Reviewing a nanobody design against nicotinamide riboside kinase

The target is nicotinamide riboside kinase from Lewinellaceae, an enzyme that phosphorylates nicotinamide riboside. The binder is a nanobody, a single antibody domain that reaches its target mainly through three loops, CDR1, CDR2 and CDR3. Every structure and every binding outcome below is computed; none has been measured. Residues are numbered sequentially along each chain as shown.

Target sequence: MMKLAPKSEASKESEAFSILITGPESSGKTTLARDLAFALDGLYVEEAARAYLLERNGDYSAADLPAIWQKQKEAEDAARATSASFVICDTGPEVIRIWAEVKYGSCPEEVLHAAKTRHYDLILLCYPDLPWEEDPLREAPEAEDRLILFEHYLAVLPKERTVIIEGENRLRQALVCTADFSRRNRTFAD
Starting design: QVQLVESGGGLVQAGGSLRLSCAASGRTSSINIMAWFRQAPGKEREFVAAVFRGGSAFYADSVKGRFTISRDNAKNTVFLQMNSLKPEDTAVYYCAALVFPPGSPFGPGKSYWGQGTQVTVSS

In silico complex, binder last:
């Protein structure tokens, strides 16, 4: 029987530069994530929640949140296991945590743990200053409706790795940030 | 349909304290988050503090340690205790409430805003 090798805590095969793109609904996350992945020749990891919710016509409960995270985690882990230099994640556990806290007042422990411990080398937080785009799962909000959620993201994300993306030329901003943060990582890495 | 009325603003000397109140009326059982924002003349509106229905709170860095937000769900009221006030805290303070429709999985929700209350901190 072939013995499965344990994964090393210091595995060099997991050194893809990971970028989390996050923010309130209709803040331009998905467009930026796809554009950034294309520009970097990196892997785009799709937000699992969108497909999950479309299959259920938007019908879900708090009990679904760990399952959504598990689907996201599996896709993200698969991308990180490749030889790609960049992995661009269209949201992660933080968005699911914020859902839980806002809607239900608490967060399932599995999701909360992931939100507190999952590492990303760079986090791009999209400011909700873009016009609302039509979404069959969402109502059309005023821009101000997204400000409270934006502040929630800002409060829970690690400041040292989080950069706010706003206004025009968002791809250029993201590329500049990526270049800067990836140089810092090379300086400290072998 | 949520209406918010702020009170407790006024003039105070630097280093002093002030307590703002915001009373919510209407369909208050659906309010997920209550928050305070502020706007100084010539500046953009900025976040101050928010509290969830369950009582946990989060704060802007500029006020952390000096301001405390709390919520009395029985009275549908949120409070902002402001201590160690500085001249840069001078602003109109706005109460806000964020409501999500029942059964909506994701979405920005709907925010409701009060008319604001003036806080002036003299040096």
């Amino acid at each position: 029987m072939m013995k499965l090798a344990p994964k090393s805590e210091a595995s060099k095969e997991s050194e893809a530069f990971s970028i989390l793109i996050t923010g309130p609904e209709s803040s331009g996350k998905t467009t930026l994530a796809r554009d950034l992945a294309f520009a970097l020749d990196g892997l785009y990891v799709e937000e699992a929640a969108r497909a999950y919710l479309l299959e259920r016509n938007g019908d879900y409960s708090a009990a679904d949140l760990p399952a959504i995270w598990q689907k996201q985690k599996e896709a993200e882990d698969a991308a990180r296991a490749t030889s790609a230099s960049f992995v661009i994640c269209d949201t992660g556990p933080e968005v699911i945590r914020i859902w839980a806290e806002v809607k239900y007042g608490s967060c399932p422990e599995e999701v909360l743990h992931a939100a507190k411990t999952r590492h990303y080398d760079l986090i791009l937080l999209c400011y909700p200053d873009l016009p609302w785009e039509e979404d069959p799962l969402r109502e059309a909000p005023e821009a101000e409706d997204r400000l409270i959620l934006f502040e929630h993201y800002l409060a829970v994300l690690p400041k040292e790795r989080t950069v706010i993306i706003e206004g025009e030329n968002r791809l250029r901003q993201a590329l500049v940030c990526t270049a800067d943060f990836s140089r810092r990582n090379r300086t400290f890495a072998d | 349909q949520v209406q918010l009325v702020e009170s407790g603003g006024g003039l105070v000397q630097a280093g002093g304290s002030l307590r703002l109140s915001c009373a919510a009326s209407g369909r208050t059982s659906s309010i997920n988050i209550m928050a305070w924002f502020r706007q100084a003349p010539g500046k953009e509106r900025e976040f101050v503090a928010a509290v969830f229905r369950g009582g946990s709170a989060f704060y802007a860095d500029s006020v952390k340690g000096r301001f405390t937000i709390s919520r009395d769900n029985a009275k549908n009221t949120v409070f902002l205790q402001m201590n160690s006030l500085k001249p840069e805290d001078t602003a109109v303070y706005y109460c806000a409430a964020l409501v999500f429709p029942p059964g909506s999985p994701f979405g920005p929700g709907k925010s409701y805003w009060g008319q604001g209350t003036q806080v002036t901190v003299s040096s």

In its modelled pose, the starting nanobody lies against two stretches of the target, one around E101, V102 and K103 and the other running from E144 to A155. In CDR1, N32 hydrogen-bonds to the backbone of V102, and I33 sits against V102 and I148. In CDR2, F52 covers E101, V102 and H152, while F58 covers E151, H152 and A155. The long CDR3 does the most varied work: L98 and F100 meet I148, V102 and L149, P105 and F106 reach L53, and S111 hydrogen-bonds to D145. Framework residues join in too, with F37 on L147 and I148, and R45 in a salt bridge with E144. This design is the first incumbent, and each mutant below is compared with the incumbent of its moment.

Consider F52N in CDR2 together with P105F in CDR3, a mutant that is predicted to improve binding and becomes the incumbent. F52 gives up its broad contact with E101, V102 and H152, and N52 keeps only a light touch on E101. P105 rests on L53 and Y60; F105 keeps both, adds W99, and gains a hydrogen bond from its own backbone to Y60. The larger aromatic ring plausibly accounts for the added W99 contact, but the two changes arrive together, so neither can claim the improvement.

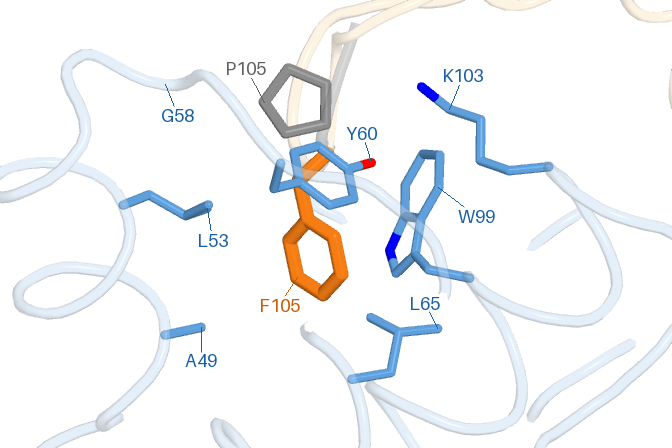
P105F beside target residues L53, Y60 and W99, with the old side chain in gray, the new one in orange and the target's residues in blue. Throughout, dashed lines are the polar contacts of just the one model drawn; some don't hold up in repeat predictions, and the text doesn't count them.

If we introduce N32G in CDR1 and P108L in CDR3, what we see is tighter predicted binding, and this mutant is the new incumbent. Glycine has no side chain to keep N32's hydrogen bond to the backbone of V102. P108 sits on the target's W132, whereas L108 lies against E25 and R146. Elsewhere, N52 now hydrogen-bonds to E101 and H152, and the backbone of G54 bonds to that of E101. These new polar contacts may outweigh the one lost at position 32, though the share of each change is unknown.

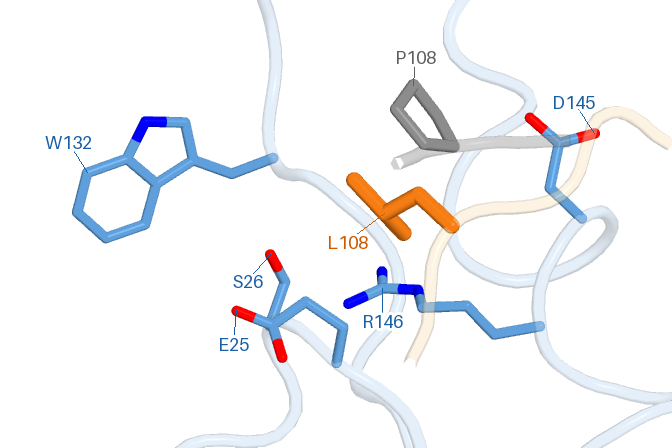
P108L near target residues E25, W132 and R146.

Relative to the incumbent, I33Q in CDR1 is predicted to weaken the association with the target by a large margin, so the incumbent stays. I33 rests on V102 and I148. Q33 keeps V102, adds a backbone-to-backbone hydrogen bond there and a side-chain bond to H152, but loses I148. N52 also drops its bonds to E101 and H152. The likely reason is that a polar side chain is a poor replacement for a greasy one beside I148, and the new hydrogen bonds do not make up for it.

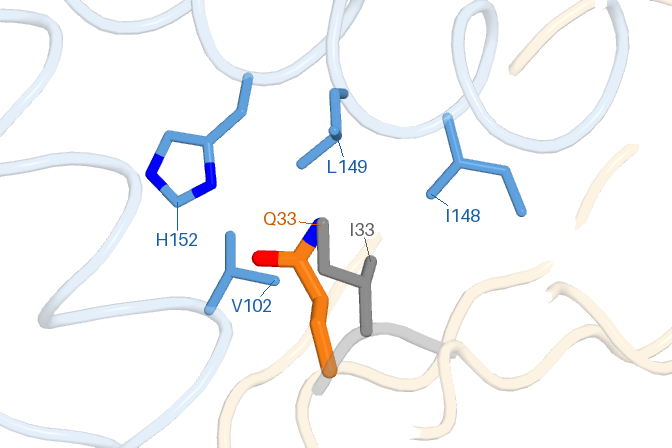
I33Q near target residues V102, I148 and H152.

As a result of F105P and S111D, both in CDR3, predicted affinity holds about level, and the incumbent is kept. F105 touches A49, L53, Y60 and I68; P105 has no steady contact. S111 hydrogen-bonds to D145 through both backbone and side chain, while D111 bonds to D145 backbone to backbone and reaches the backbones of L147 and I148 with its side chain. The whole pose shifts and R45 loses its salt bridge with E144. An acidic residue beside D145 and E144 would be expected to meet some repulsion, which the new hydrogen bonds may offset.

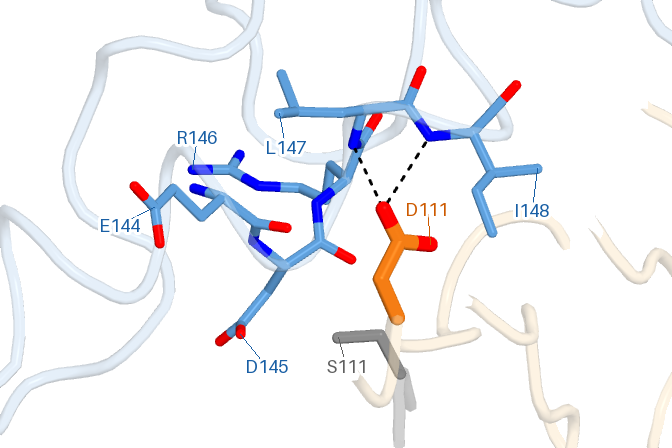
S111D near target residues E144, D145, L147 and I148.

Consider R53W in CDR2 with F100G in CDR3, a mutant predicted to worsen binding greatly; the incumbent remains. R53 hydrogen-bonds to the backbone of K103 and lies against K103 and G105. F100 covers W99, V102 and L149. For both replacements the model cannot settle on a reliable placement, so there are no new contacts to interpret. Glycine certainly removes the aromatic surface at position 100, and tryptophan removes the positive charge at 53, but the mutant does not show which loss matters more.

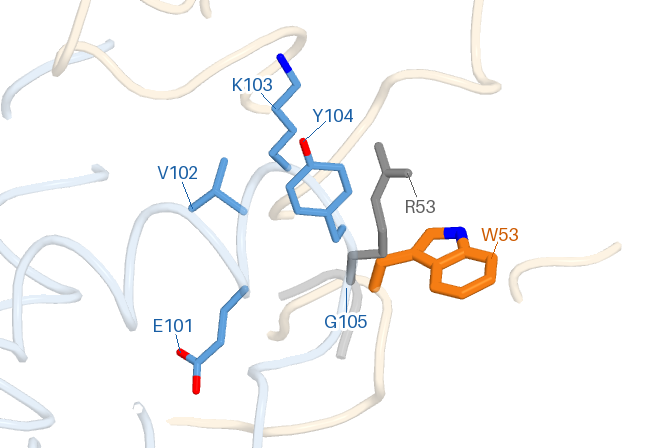
R53W near target residues K103 and G105.

If we introduce L98S and F100D, both in CDR3, what we see is far looser predicted binding, and the incumbent stands. L98 touches D145, I148 and L149, but S98 keeps only I148. F100 lies on W99, V102 and L149, while D100 trades all three for a salt bridge with K103. The N52 bonds to E101 and H152 vanish as well. The inference is that one salt bridge cannot repay two greasy side chains lost from a largely nonpolar patch, though the changes are not tested apart.

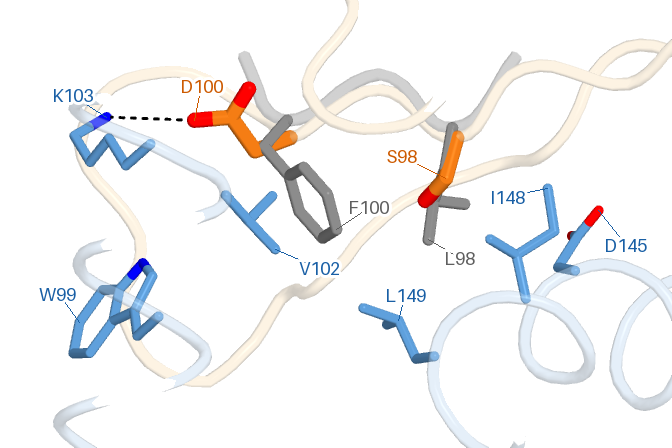
L98S and F100D near target residues W99, V102, K103, I148 and L149.

Relative to the incumbent, N52H in CDR2 with F100A in CDR3 is not predicted to alter the association with the target noticeably, and the incumbent is retained. N52 bonds to E101 and H152; H52 keeps the bond to H152 and stays in contact with both. A100 holds on to W99 but loses V102 and L149. Histidine is polar enough to preserve part of the role of N52, and alanine still leaves a small nonpolar surface, which may be why the pair is tolerated.

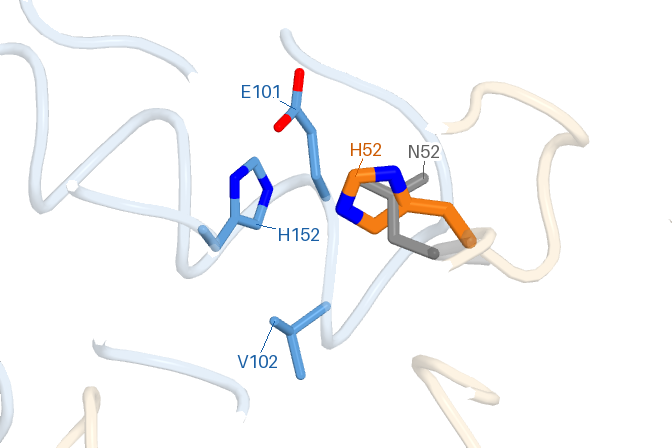
N52H near target residues E101 and H152.

As a result of G109T and S111P, both in CDR3, predicted affinity decreases, and the incumbent is unchanged. G109 only grazes D145, while T109 makes a backbone hydrogen bond to it. S111 holds D145 with two kinds of hydrogen bond, whereas P111 merely leans on E142 and D145. L98 also loses L149. Proline cannot donate a backbone hydrogen bond and has no polar side chain, a plausible cost here, but G109T may contribute too.

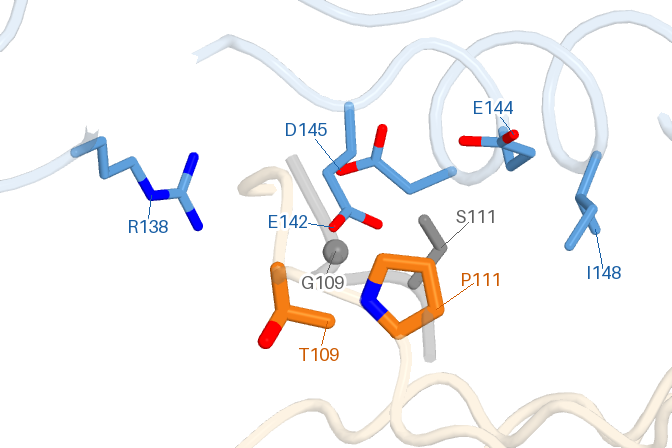
G109T and S111P near target residues E142 and D145.

Consider S111L in CDR3, made alone, which is predicted to improve binding and becomes the incumbent. S111 hydrogen-bonds to D145 through its backbone and its side chain. L111 gives up both bonds and rests on E144 instead, while F58 gains contact with I148. Because this is a single change, the predicted gain belongs to it. The listed contacts do not readily explain why losing two hydrogen bonds should help.

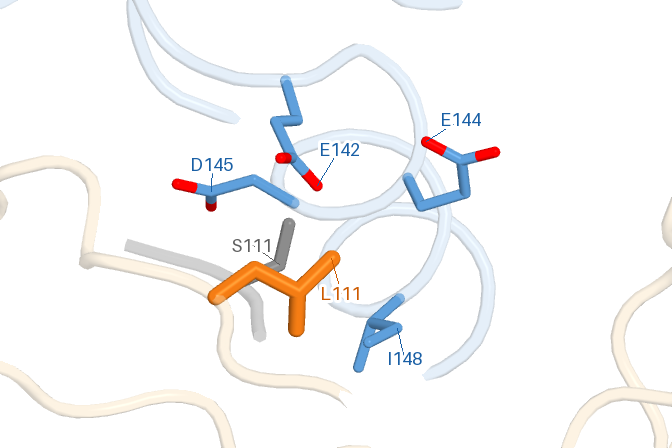
S111L near target residues E144 and D145.

If we introduce G103E and L111Y, both in CDR3, what we see is much looser predicted binding, and the incumbent holds its place. G103 lightly touches Y60 and K103; E103 touches only K103. L111 rests on E144, whereas Y111 moves to D145 and I148 and its side chain hydrogen-bonds to both backbones. F37 loses E144, and N52 loses its bond to H152. Tyrosine's added contacts look favorable on paper, so the contacts at these two positions do not explain the drop.

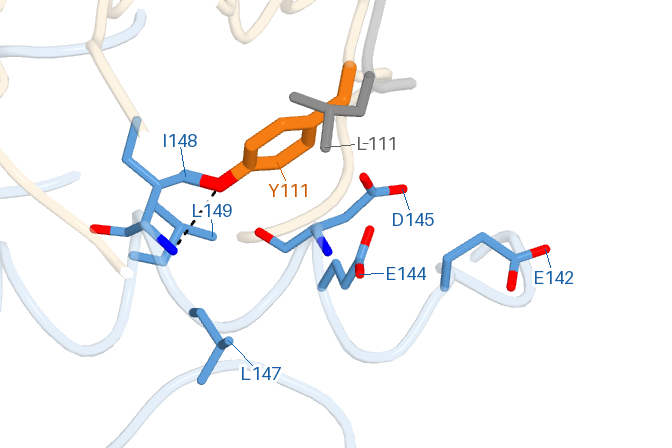
L111Y near target residues E144, D145 and I148.

Relative to the incumbent, F58V in CDR2 with L98P in CDR3 is predicted to weaken the association with the target severely, and the incumbent stays. F58 spans I148, E151, H152 and A155, but V58 reaches only H152 and A155. L98 rests on D145 and L149, while P98 meets I148 instead. N52 again loses its bonds to E101 and H152. Valine's smaller size probably explains the narrower reach at 58, but the blame cannot be divided between the changes.

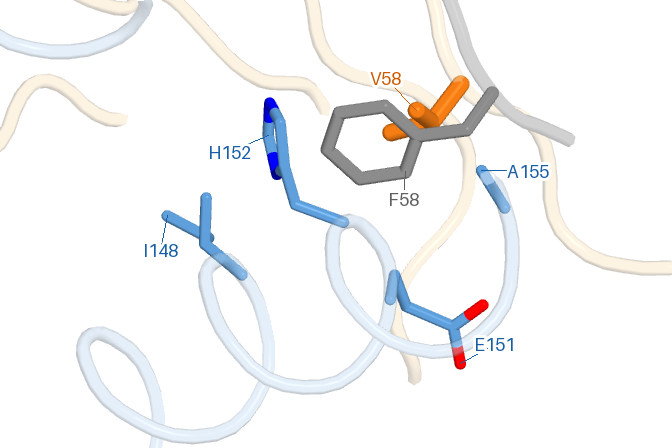
F58V near target residues I148, E151, H152 and A155.

As a result of S104M and F105E, both in CDR3, predicted affinity stays about the same, and the incumbent is kept. S104 makes backbone hydrogen bonds to Y60 and K103; M104 retains only a faint touch on Y60. F105 rests on L53, and E105 scarcely reaches it. Such different side chains being tolerated suggests that this end of the loop carries little of the predicted binding.

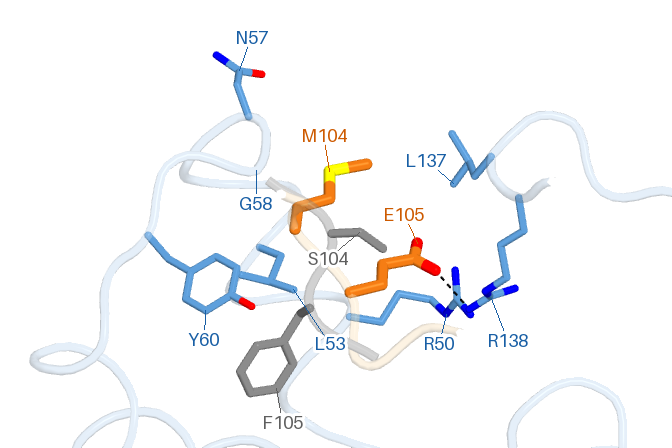
S104M and F105E near target residues L53 and Y60.

Consider F105P and L108G, both in CDR3, a mutant predicted to leave binding about where it is, with the incumbent retained. F105 rests on L53, while P105 only brushes Y60 and W99. L108 has just a light touch on R138, and G108 has no lasting contact at all. With so little contact to lose at 108, the level result is unsurprising.

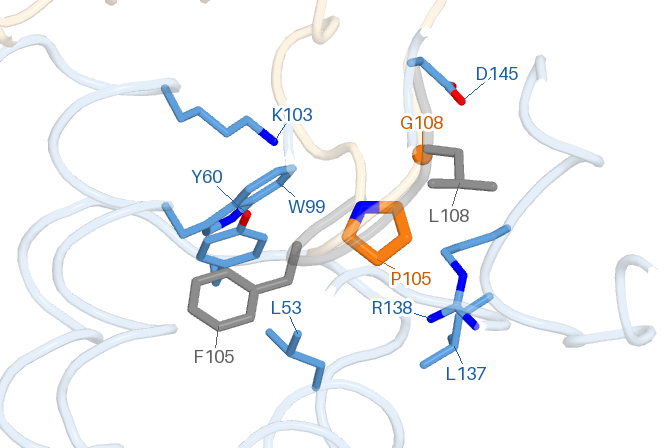
F105P and L108G near target residues L53, Y60, W99 and R138.

If we introduce F58L in CDR2 and G109K in CDR3, what we see is far looser predicted binding, and the incumbent remains. F58 covers I148, E151, H152 and A155; L58 keeps only E151 and H152. G109 barely meets D145, whereas K109 forms a salt bridge with it and also touches W99 and L149. N52 loses its bonds to E101 and H152. Leucine is greasy but lacks the breadth of an aromatic ring, which may be part of the cost; the new salt bridge does not rescue the mutant.

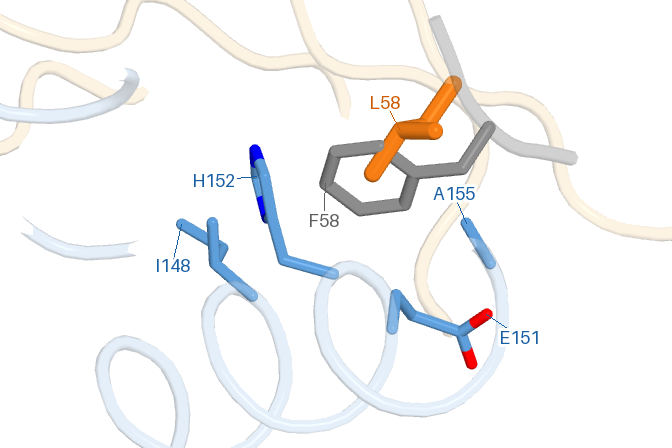
F58L near target residues I148, E151, H152 and A155.

Relative to the incumbent, G103T in CDR3 is not predicted to alter the association with the target appreciably, and the incumbent stays in place. G103 makes only slight contact with Y60 and K103. T103 has no steady contact, while neighboring P102 gains a backbone hydrogen bond to K103. A position that touches so little has little to lose from a small polar side chain.

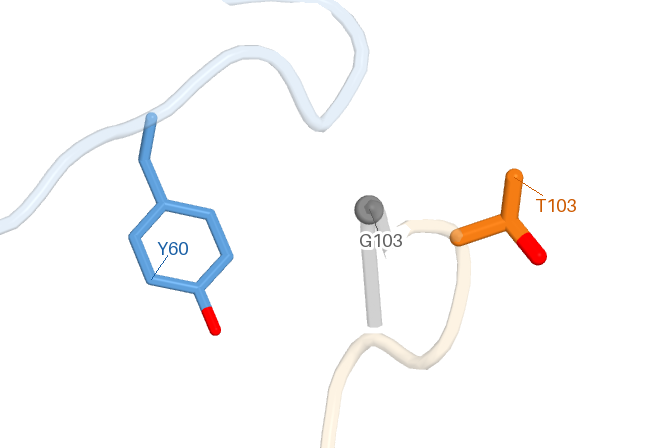
G103T near target residue Y60.

The best design is therefore the S111L mutant, which carries F52N, P105F, N32G, P108L and S111L together. It is predicted to bind far better than the starting design, and its modelled interface is confident.

Final design: QVQLVESGGGLVQAGGSLRLSCAASGRTSSIGIMAWFRQAPGKEREFVAAVNRGGSAFYADSVKGRFTISRDNAKNTVFLQMNSLKPEDTAVYYCAALVFPPGSFFGLGKLYWGQGTQVTVSS

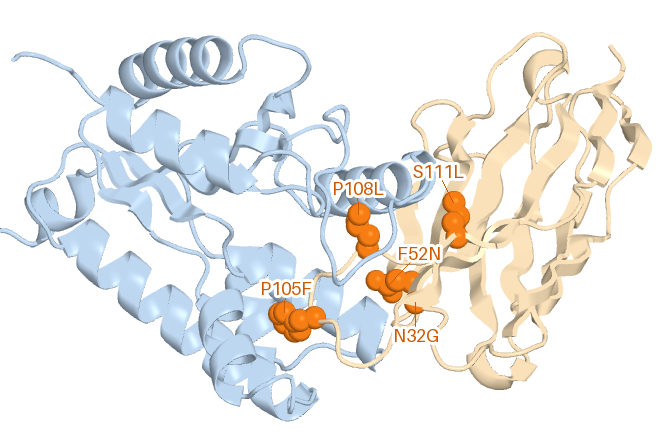
The whole final complex, with the target in pale blue, the binder in pale orange and the side chains that differ from the start as orange spheres.

What this target wants from a binder, as far as the predictions go, is a greasy core with a few well-placed polar contacts around it. Position 33 has the clearest case: keep isoleucine against V102 and I148, since glutamine alone is predicted to cost a great deal. At 58, keep phenylalanine across I148, E151, H152 and A155; valine and leucine both appear in much weaker mutants, though each has a partner change. Leucine at 98 deserves the same caution, as serine and proline fare badly in company. At 100, alanine is tolerated alongside N52H, while glycine and aspartate occur only in poor pairs, so a nonpolar side chain is the safer choice.

At 52, a polar side chain that can hydrogen-bond to E101 or H152 suits the site, with asparagine in the best design and histidine about level in a pair. At 111, the predictions favor leucine. Aspartate was level with the earlier serine, while proline and tyrosine belong to weaker mutants, so added hydrogen bonds there are no guide to success. Positions 103, 104, 105 and 108 look more forgiving, although glutamate at 103 is unresolved. Above all, the predictions advise against trading nonpolar contact near V102 and I148 for a new hydrogen bond or salt bridge.